# Designing a helical minibinder against ribonuclease P protein

A loop proline sits at the center of this site on the ribonuclease P protein component from Actinomycetes, flanked by hydrophobic side chains and exposed backbone.

Target sequence: MLDADHRLRDPDSFRAASRRGQRAGSRMIVTHLLLPDEQQVLGVSGNPAQVGFVVSKAVGVAVVRNRVKRRLRHALRERITLLPSGAVLVVRAQPGAATASYPELVAELDRCLQRVGVASERRLEAR

Starting minibinder, 89 residues: SLEEEAASLKNPDSKVAKALEALIRLIRAGERGEMSPEQVANKANAIAIYFGKHILRDAEAGRISEERARELFELMMEEKREIVERAAQ

The two are predicted to dock like this:
């Protein structure tokens, strides 16, 4: 489970990432990644990234929503070293997450993280 | 080397060069014990995302060749991978 240093608590930061963050989406999840200001990115110091999860009622009943949230939180814990310093990451579960297997959710999470964090990489790698 | 590549980038928009220099400073800070390996890895990821945005922008504008942009991108990713691997140990 993500420790307290990585838990997004601030509603304003949630809204900022949702509105201004780089978005990558699928039928299973949508991710928003908001980097800090340029000075903070290029400076030596940095705070832990903050992660928030949103699982709407469209995903299912409470038991289903809690299961999806636990699985996404567990998958993110294994990827903590991929999270950029000072960033705000919002992970939104979509209805497709309710029927996905765990490997499918993980693969989709990884794809979305790559898109929001390394979108330019694909164009250079394509050669 | 990373220092040599950073020095070779003397264009008017120095964002790519500044990102490489920031990575060099970060590596030094980690070697001096000023940052934990996890802190260094998380910071390197932020710098790499910033770098990727601007190296692509420079290549699309013709300020650097696509081949040179790919070389620098691969160097940045290799350095980041090593940092992340050290943090996992």
């Amino acid at each position: 489970m993500l420790d307290a240093d990585h838990r997004l608590r601030d509603p304003d930061s949630f809204r900022a990432a949702s509105r201004r963050g780089q978005r990558a989406g699928s039928r299973m999840i949508v991710t928003h990644l908001l980097l800090p200001d340029e000075q903070q990115v290029l400076g030596v110091s940095g705070n832990p990234a903050q992660v928030g999860f949103v699982v709407s009622k469209a995903v299912g009943v409470a038991v289903v929503r809690n299961r999806v949230k636990r699985r996404l939180r567990h998958a993110l814990r294994e990827r903590i070293t991929l999270l950029p310093s000072g960033a705000v990451l919002v992970v939104r579960a979509q209805p497709g997450a309710a029927t996905a297997s765990y490997p499918e959710l993980v693969a989709e999470l990884d794809r979305c993280l790559q898109r929001v964090g390394v979108a330019s990489e694909r164009r250079l790698e394509a050669r | 080397s990373l220092e040599e590549e950073a020095a070779s980038l003397k264009n008017p928009d120095s964002k790519v060069a500044k990102a490489l220099e920031a990575l060099i400073r970060l590596i030094r800070a980690g070697e001096r014990g000023e940052m934990s390996p996890e802190q260094v890895a998380n910071k390197a990821n932020a710098i790499a995302i910033y770098f990727g945005k601007h190296i692509l922008r420079d290549a699309e504008a013709g300020r650097i060749s696509e081949e040179r942009a790919r070389e620098l991108f691969e160097l940045m990713m290799e350095e980041k991978r090593e940092i992340v691997e050290r943090a996992a140990q």

All structures and binding outcomes here are computed predictions, not measurements.

The binder's third helix crosses that proline, target Pro84, with Asn45, Ala46 and Ile49, while its Asn42 and Lys43 hydrogen-bond to nearby target backbone. Helix 2 covers target Leu42, and helix 4 reaches the target's C-terminal stretch. Every swap is in the binder, and the starting design is the first lead.

## N42Y/K43L/N45Y/I49Y

N42Y/K43L/N45Y/I49Y is expected to hurt binding badly. These helix 3 swaps replace side chains that bond to target backbone around Val41 and Thr81, and bring bulky rings to the surface around target Pro84. Lost bonds and crowding are plausible causes, but the candidate cannot be placed reliably.

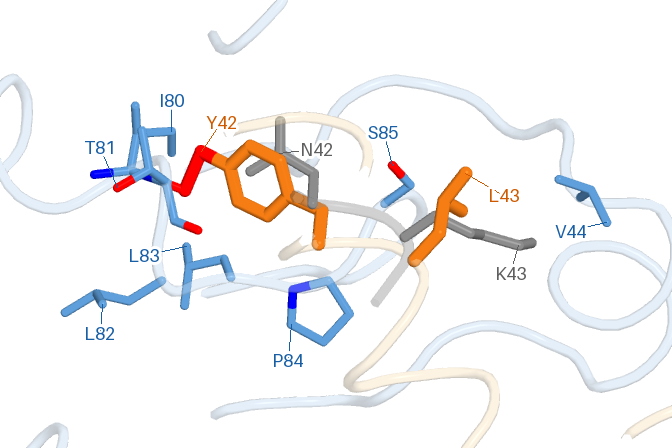
N42Y/K43L near target Ile80, Thr81, Pro84 and Ser85, with old side chains gray, new ones orange and target residues blue. Each close-up shows one of several predicted models, with close polar atoms joined by dashes; the discussion ignores those that don't recur across predictions.

## E38L

E38L is expected to help, and it becomes the current lead. The binder's glutamate, early in helix 3, only grazes target Ile80, whereas leucine rests against both Ile80 and Thr81. A nonpolar side chain probably suits this patch better. The gain comes although binder Glu60 loses its salt bridge to target Arg123.

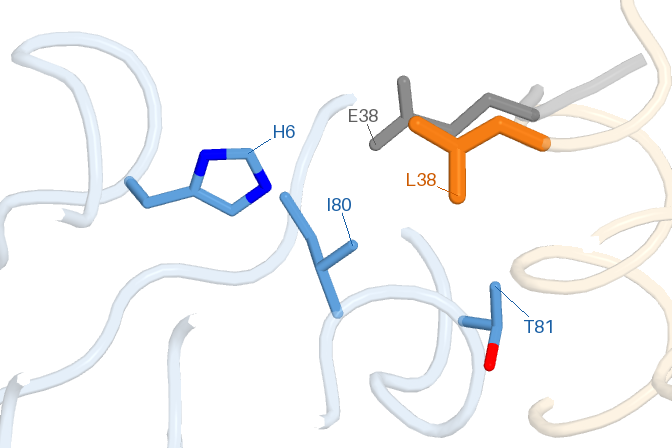
E38L beside target His6, Ile80 and Thr81.

## E5L/L38E/K43R/I49A

Together, E5L/L38E/K43R/I49A are expected to hurt severely. Restoring binder Glu38 gives up packing against target Ile80. Binder Arg43 misses lysine's contacts with target Ser45 and Ser85, and Ala49 still reaches target Leu35 but not Pro84 or Gly117. Binder position 5 stays off the interface, so thinner contact along helix 3 is the likely cause.

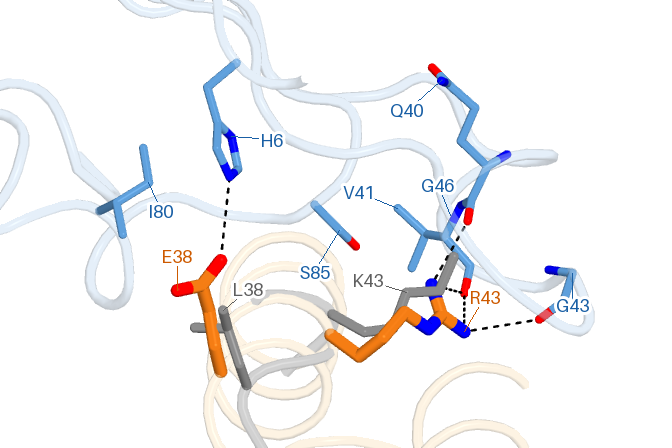
K43R/L38E with target Gln40, Val41, Gly43 and Ile80.

## A46L/K53E/R70M

A46L/K53E/R70M is expected to hurt a great deal. In the current lead, binder Ala46 lies against target Pro84, the backbone of binder Lys53 bonds to target Ser120, and binder Arg70 bonds to the backbone of target Leu124. Leucine may not fit in alanine's space, but no dependable complex emerges and the swaps cannot be separated.

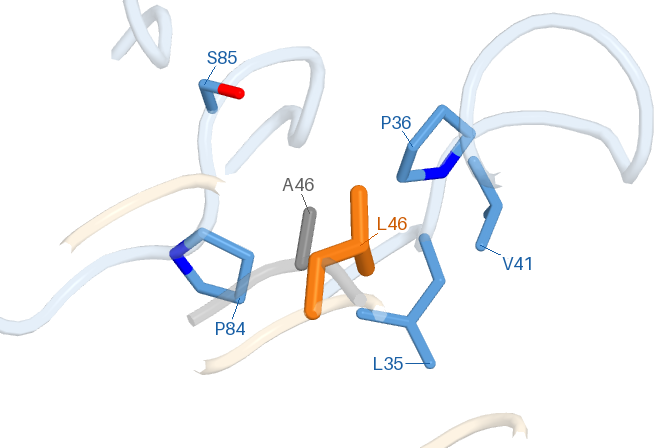
A46L among target Leu35, Val41, Pro84 and Ser85.

## F73Y/K80R/A88Q

The helix 4 swaps F73Y/K80R/A88Q are expected to help and are carried forward. Binder Arg80 bonds to the backbone of target Gly117, where lysine has no lasting contact. Binder Gln88 packs against and bonds to target Thr81, which alanine hardly reaches. These additions may outweigh Tyr73 giving up phenylalanine's packing against target Glu121 and Leu124.

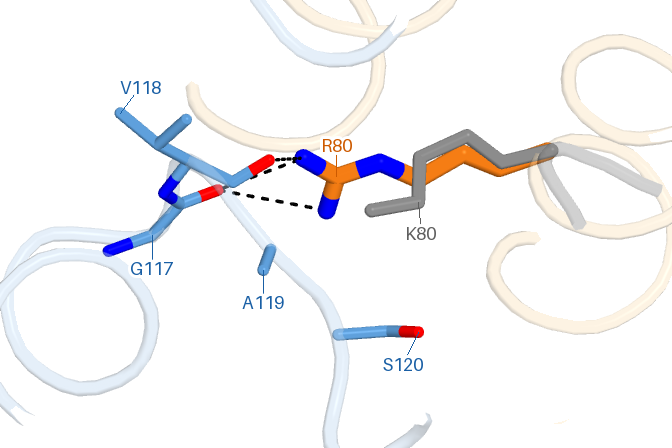
K80R near target Gly117, Val118, Ala119 and Ser120.

## A41V/R80L/Q88R

A41V/R80L/Q88R is expected to hurt sharply. Binder Leu80 and Arg88 both disengage, losing the hydrogen bonds to target Gly117 and Thr81, while Val41 only brushes target Thr81, as alanine does. Removing the polar links from helix 4 probably contributes, though each swap's share is unknown.

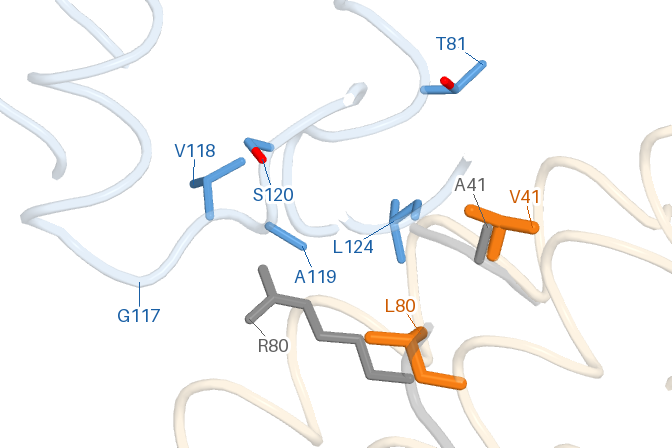
R80L/A41V with target Thr81, Gly117 and Val118.

## A19L/N42Y/K43R

Combining A19L/N42Y/K43R is expected to hurt greatly. Binder Tyr42 reaches target His6 but drops asparagine's bonds to the backbone of target Ile80 and Leu83. Binder Arg43 shifts toward target Val44 and away from Gln40 and Val41. On helix 2, Leu19 gains packing against target Leu42 as binder Lys18 and Arg25 let go of it. The new contacts apparently cannot replace the old network.

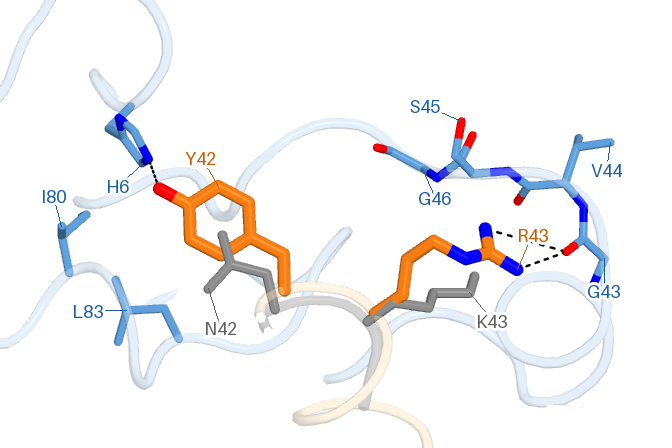
N42Y/K43R near target His6, Gly43, Val44 and Ile80.

## A46M

Even alone, A46M is expected to hurt heavily. Binder Ala46 sits directly against target Pro84, and with methionine there the binder has no reliable placement. The likeliest reading is that helix 3 passes too close to the target to admit a long side chain, which also fits the candidate containing A46L.

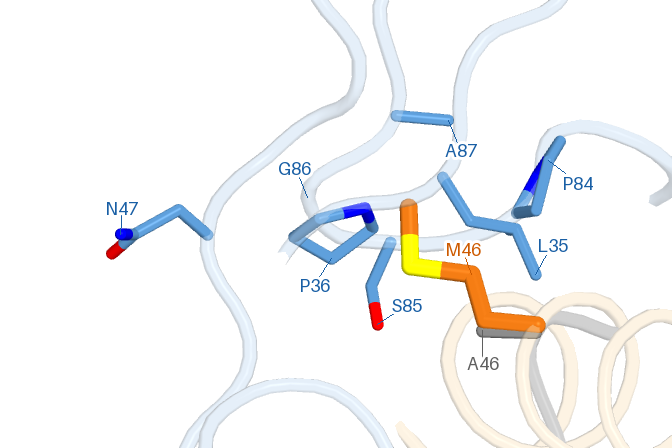
A46M overlaid on the current lead's pose, near target Leu35, Pro84 and Ser85.

## M35I/N45Y/Y73F/E85R

M35I/N45Y/Y73F/E85R is expected to hurt. Binder Tyr45 still covers target Pro84, but exchanges asparagine's bonds to the backbone of target Thr81 and Leu82 for one to Leu113's backbone. Binder Arg80 also loses its bond to target Gly117. These losses may outweigh Phe73 packing against target Val118 and Glu121. Binder positions 35 and 85 make little or no contact either way.

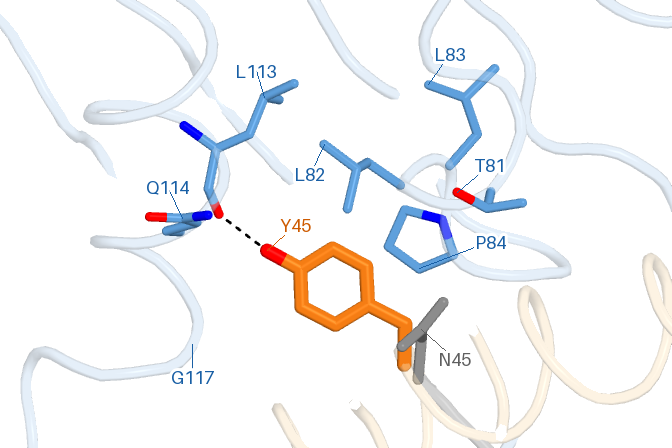
N45Y beside target Thr81, Leu82, Pro84 and Leu113.

## A19V/N42L/N45S/Q88R

A19V/N42L/N45S/Q88R is expected to hurt by a wide margin. The binder docks differently: its Leu42 meets target Leu82 and Gly117, its Ser45 makes only glancing contact, and its Arg88 binds target Val118 instead of Thr81. Binder Val19 does pack against target Leu42. The replaced asparagines may be what holds helix 3 in register on the target backbone.

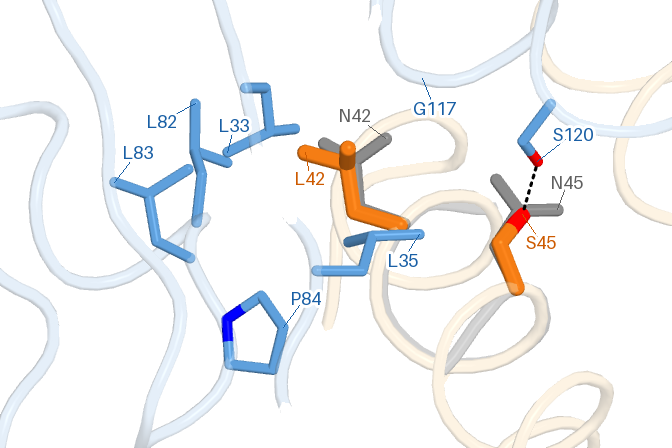
N42L/N45S with the current lead overlaid on the candidate's pose, near target Leu82, Pro84 and Gly117.

## R25W

On its own, R25W is expected to hurt. Arginine on helix 2 bonds to the backbone of target Leu42, while tryptophan leans on target Val44 instead. Binder Ala22 and Tyr50 also lose their packing against target Leu42, suggesting that the ring unsettles this edge of the interface.

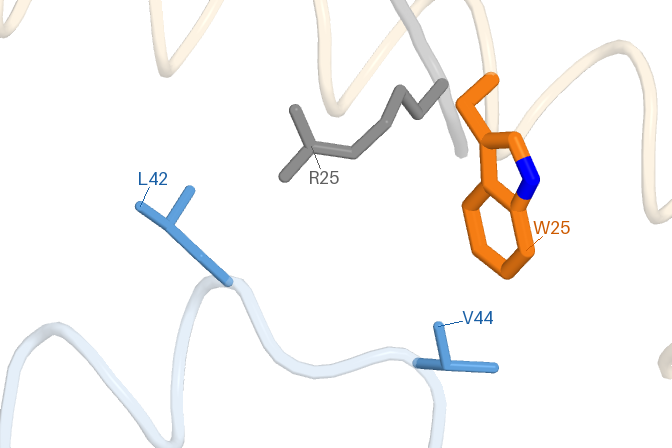
R25W next to target Leu42 and Val44.

## L23M/N42Q/I49M/E78R

L23M/N42Q/I49M/E78R is expected to help, and the whole set enters the current lead. Binder Gln42 keeps the bonds to target Ile80 and Ser85, loses that to Leu83, and adds target His6 and the backbone of Ala49. Binder Met49 covers much the same patch as isoleucine, while Met23 and Arg78 stay off the target. The longer amide is a plausible source of the gain, though it is not tested alone.

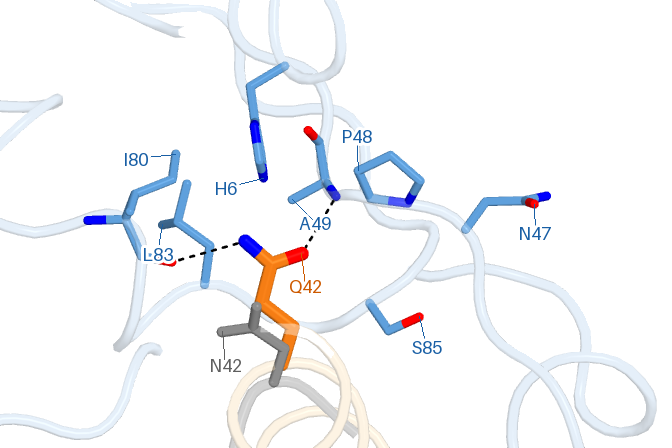
N42Q among target His6, Ala49, Ile80 and Ser85.

## A87I

The single swap A87I is expected to hurt. Either residue, near the end of helix 4, scarcely meets target Thr81, so direct contacts do not explain the result. The cost may be indirect, since binder Gln88 loses its bond to target Thr81 and binder Asn45 loses hold of target Leu83.

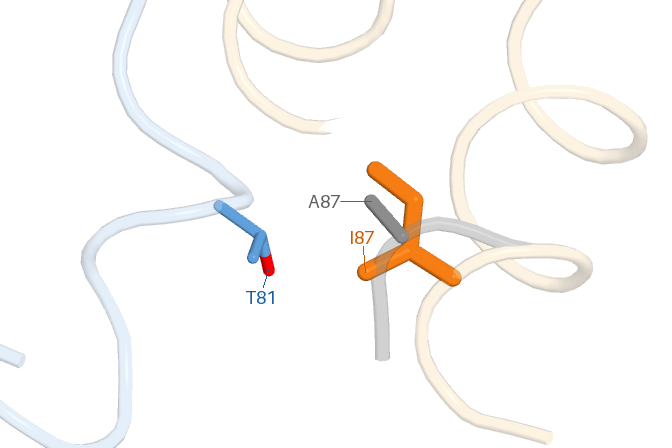
A87I beside target Thr81.

## K15Q/A46Q/I47L/M49R

K15Q/A46Q/I47L/M49R is expected to hurt drastically, and the candidate has no trustworthy pose. It removes the charge that pairs binder Lys15 with target Glu38, and puts arginine where methionine covers nonpolar target Leu35 and Pro84. Binder Ile47 has little contact to lose. Enlarging binder Ala46 could be enough by itself, judging from A46M.

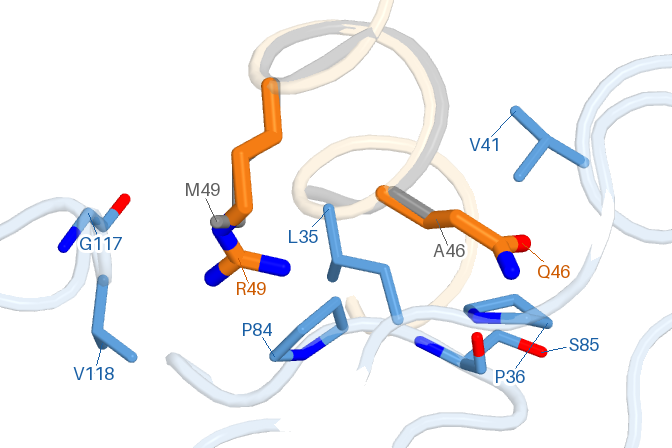
M49R/A46Q overlaid on the current lead's pose, near target Leu35, Pro84 and Gly117.

## N45W

N45W by itself is expected to hurt severely. Tryptophan still packs along target Leu82, Leu83 and Pro84 and bonds to the backbone of Leu82, but lacks asparagine's bonds to Thr81 and Leu83. Binder Leu38 and Gln88 lose packing too. A compact amide, able both to donate and to accept hydrogen bonds, seems to suit this backbone better than a large ring.

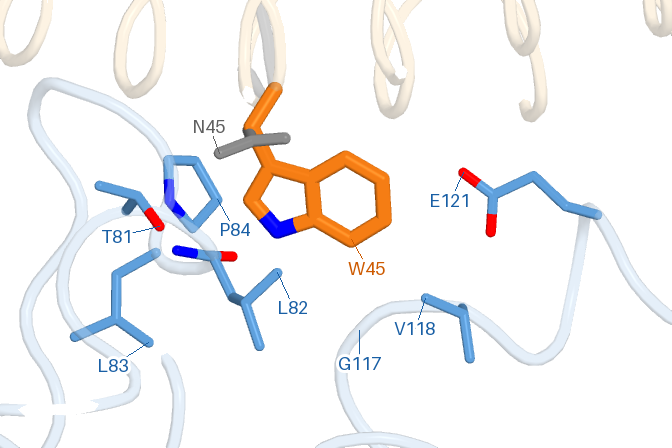
N45W against target Thr81, Leu82, Leu83 and Pro84.

## K43T

K43T is expected neither to help nor to hurt, and the current lead keeps lysine. Threonine gives up bonds to the backbone of target Gln40, Val41, Gly43 and Ser45, but packs against target Val44, as binder Arg25 and Leu26 now do. That packing may compensate for the lost bonds.

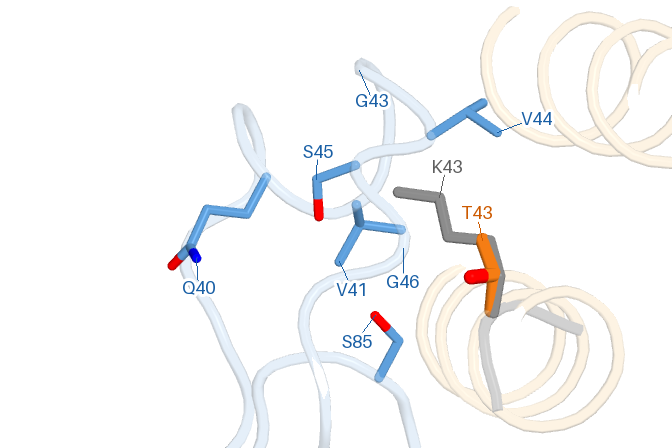
K43T near target Gln40, Val41, Val44 and Ser45.

## D13N/Y50L/R68Q

Little change is expected from D13N/Y50L/R68Q, which is not carried forward. Binder Leu50 loses tyrosine's hydrogen bond to target Glu38 but keeps the packing against target Glu38, Val41 and Leu42. The bond may be dispensable, or offset by binder Lys53 forming a salt bridge to the same glutamate. Binder positions 13 and 68 stay clear of the target.

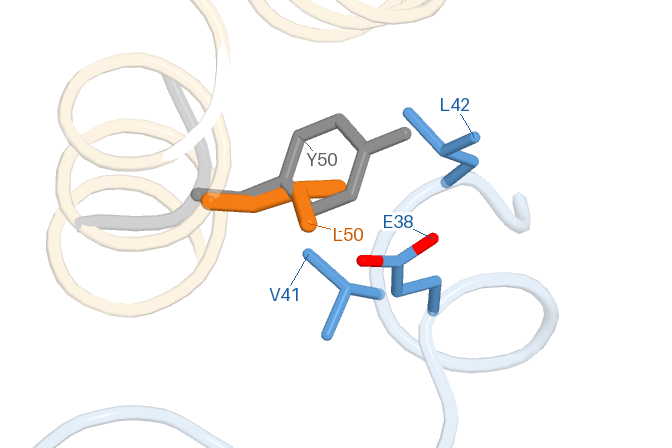
Y50L with target Glu38, Val41 and Leu42.

## The final design: L23M/E38L/N42Q/I49M/F73Y/E78R/K80R/A88Q

The best design is the lead established by L23M/N42Q/I49M/E78R, which also carries E38L and F73Y/K80R/A88Q. It is predicted to bind far better than the start, with a confidently modelled interface.

Final sequence: SLEEEAASLKNPDSKVAKALEAMIRLIRAGERGEMSPLQVAQKANAIAMYFGKHILRDAEAGRISEERARELYELMMRERREIVERAQQ

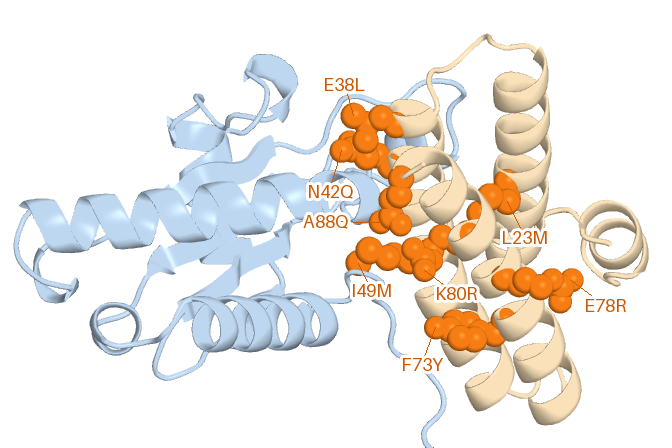
The final complex, with the target pale blue, the binder pale orange and side chains that differ from the start as orange spheres.

## What this target wants from a binder

The predictions favor a helix lying close across target Pro84, with amide side chains bonding to the surrounding backbone. On the binder, that means alanine at 46, asparagine at 45, and glutamine or asparagine at 42. Nonpolar residues flank this core: binder Leu38 on target Ile80 and Thr81, and methionine or isoleucine at binder 49 on target Leu35 and Pro84.

At the edges, the predictions favor binder Arg25 bonding to the backbone of target Leu42, and binder Gln88 on target Thr81. Support for binder Gln88 and Arg80 comes only from combined swaps, and Arg80's bond is absent from the final model. There is more freedom at binder 43, which takes lysine or threonine, and at 50, where tyrosine or leucine covers target Val41 and Leu42.

Single swaps argue against a long side chain at binder 46, tryptophan at 25 or 45, and isoleucine at 87. Combined swaps also caution, less directly, against tyrosine or leucine at 42, arginine or leucine at 43, and alanine, tyrosine or arginine at 49. Above all, the predictions favor preserving the close fit and backbone hydrogen bonds around target Pro84 over adding bulk there.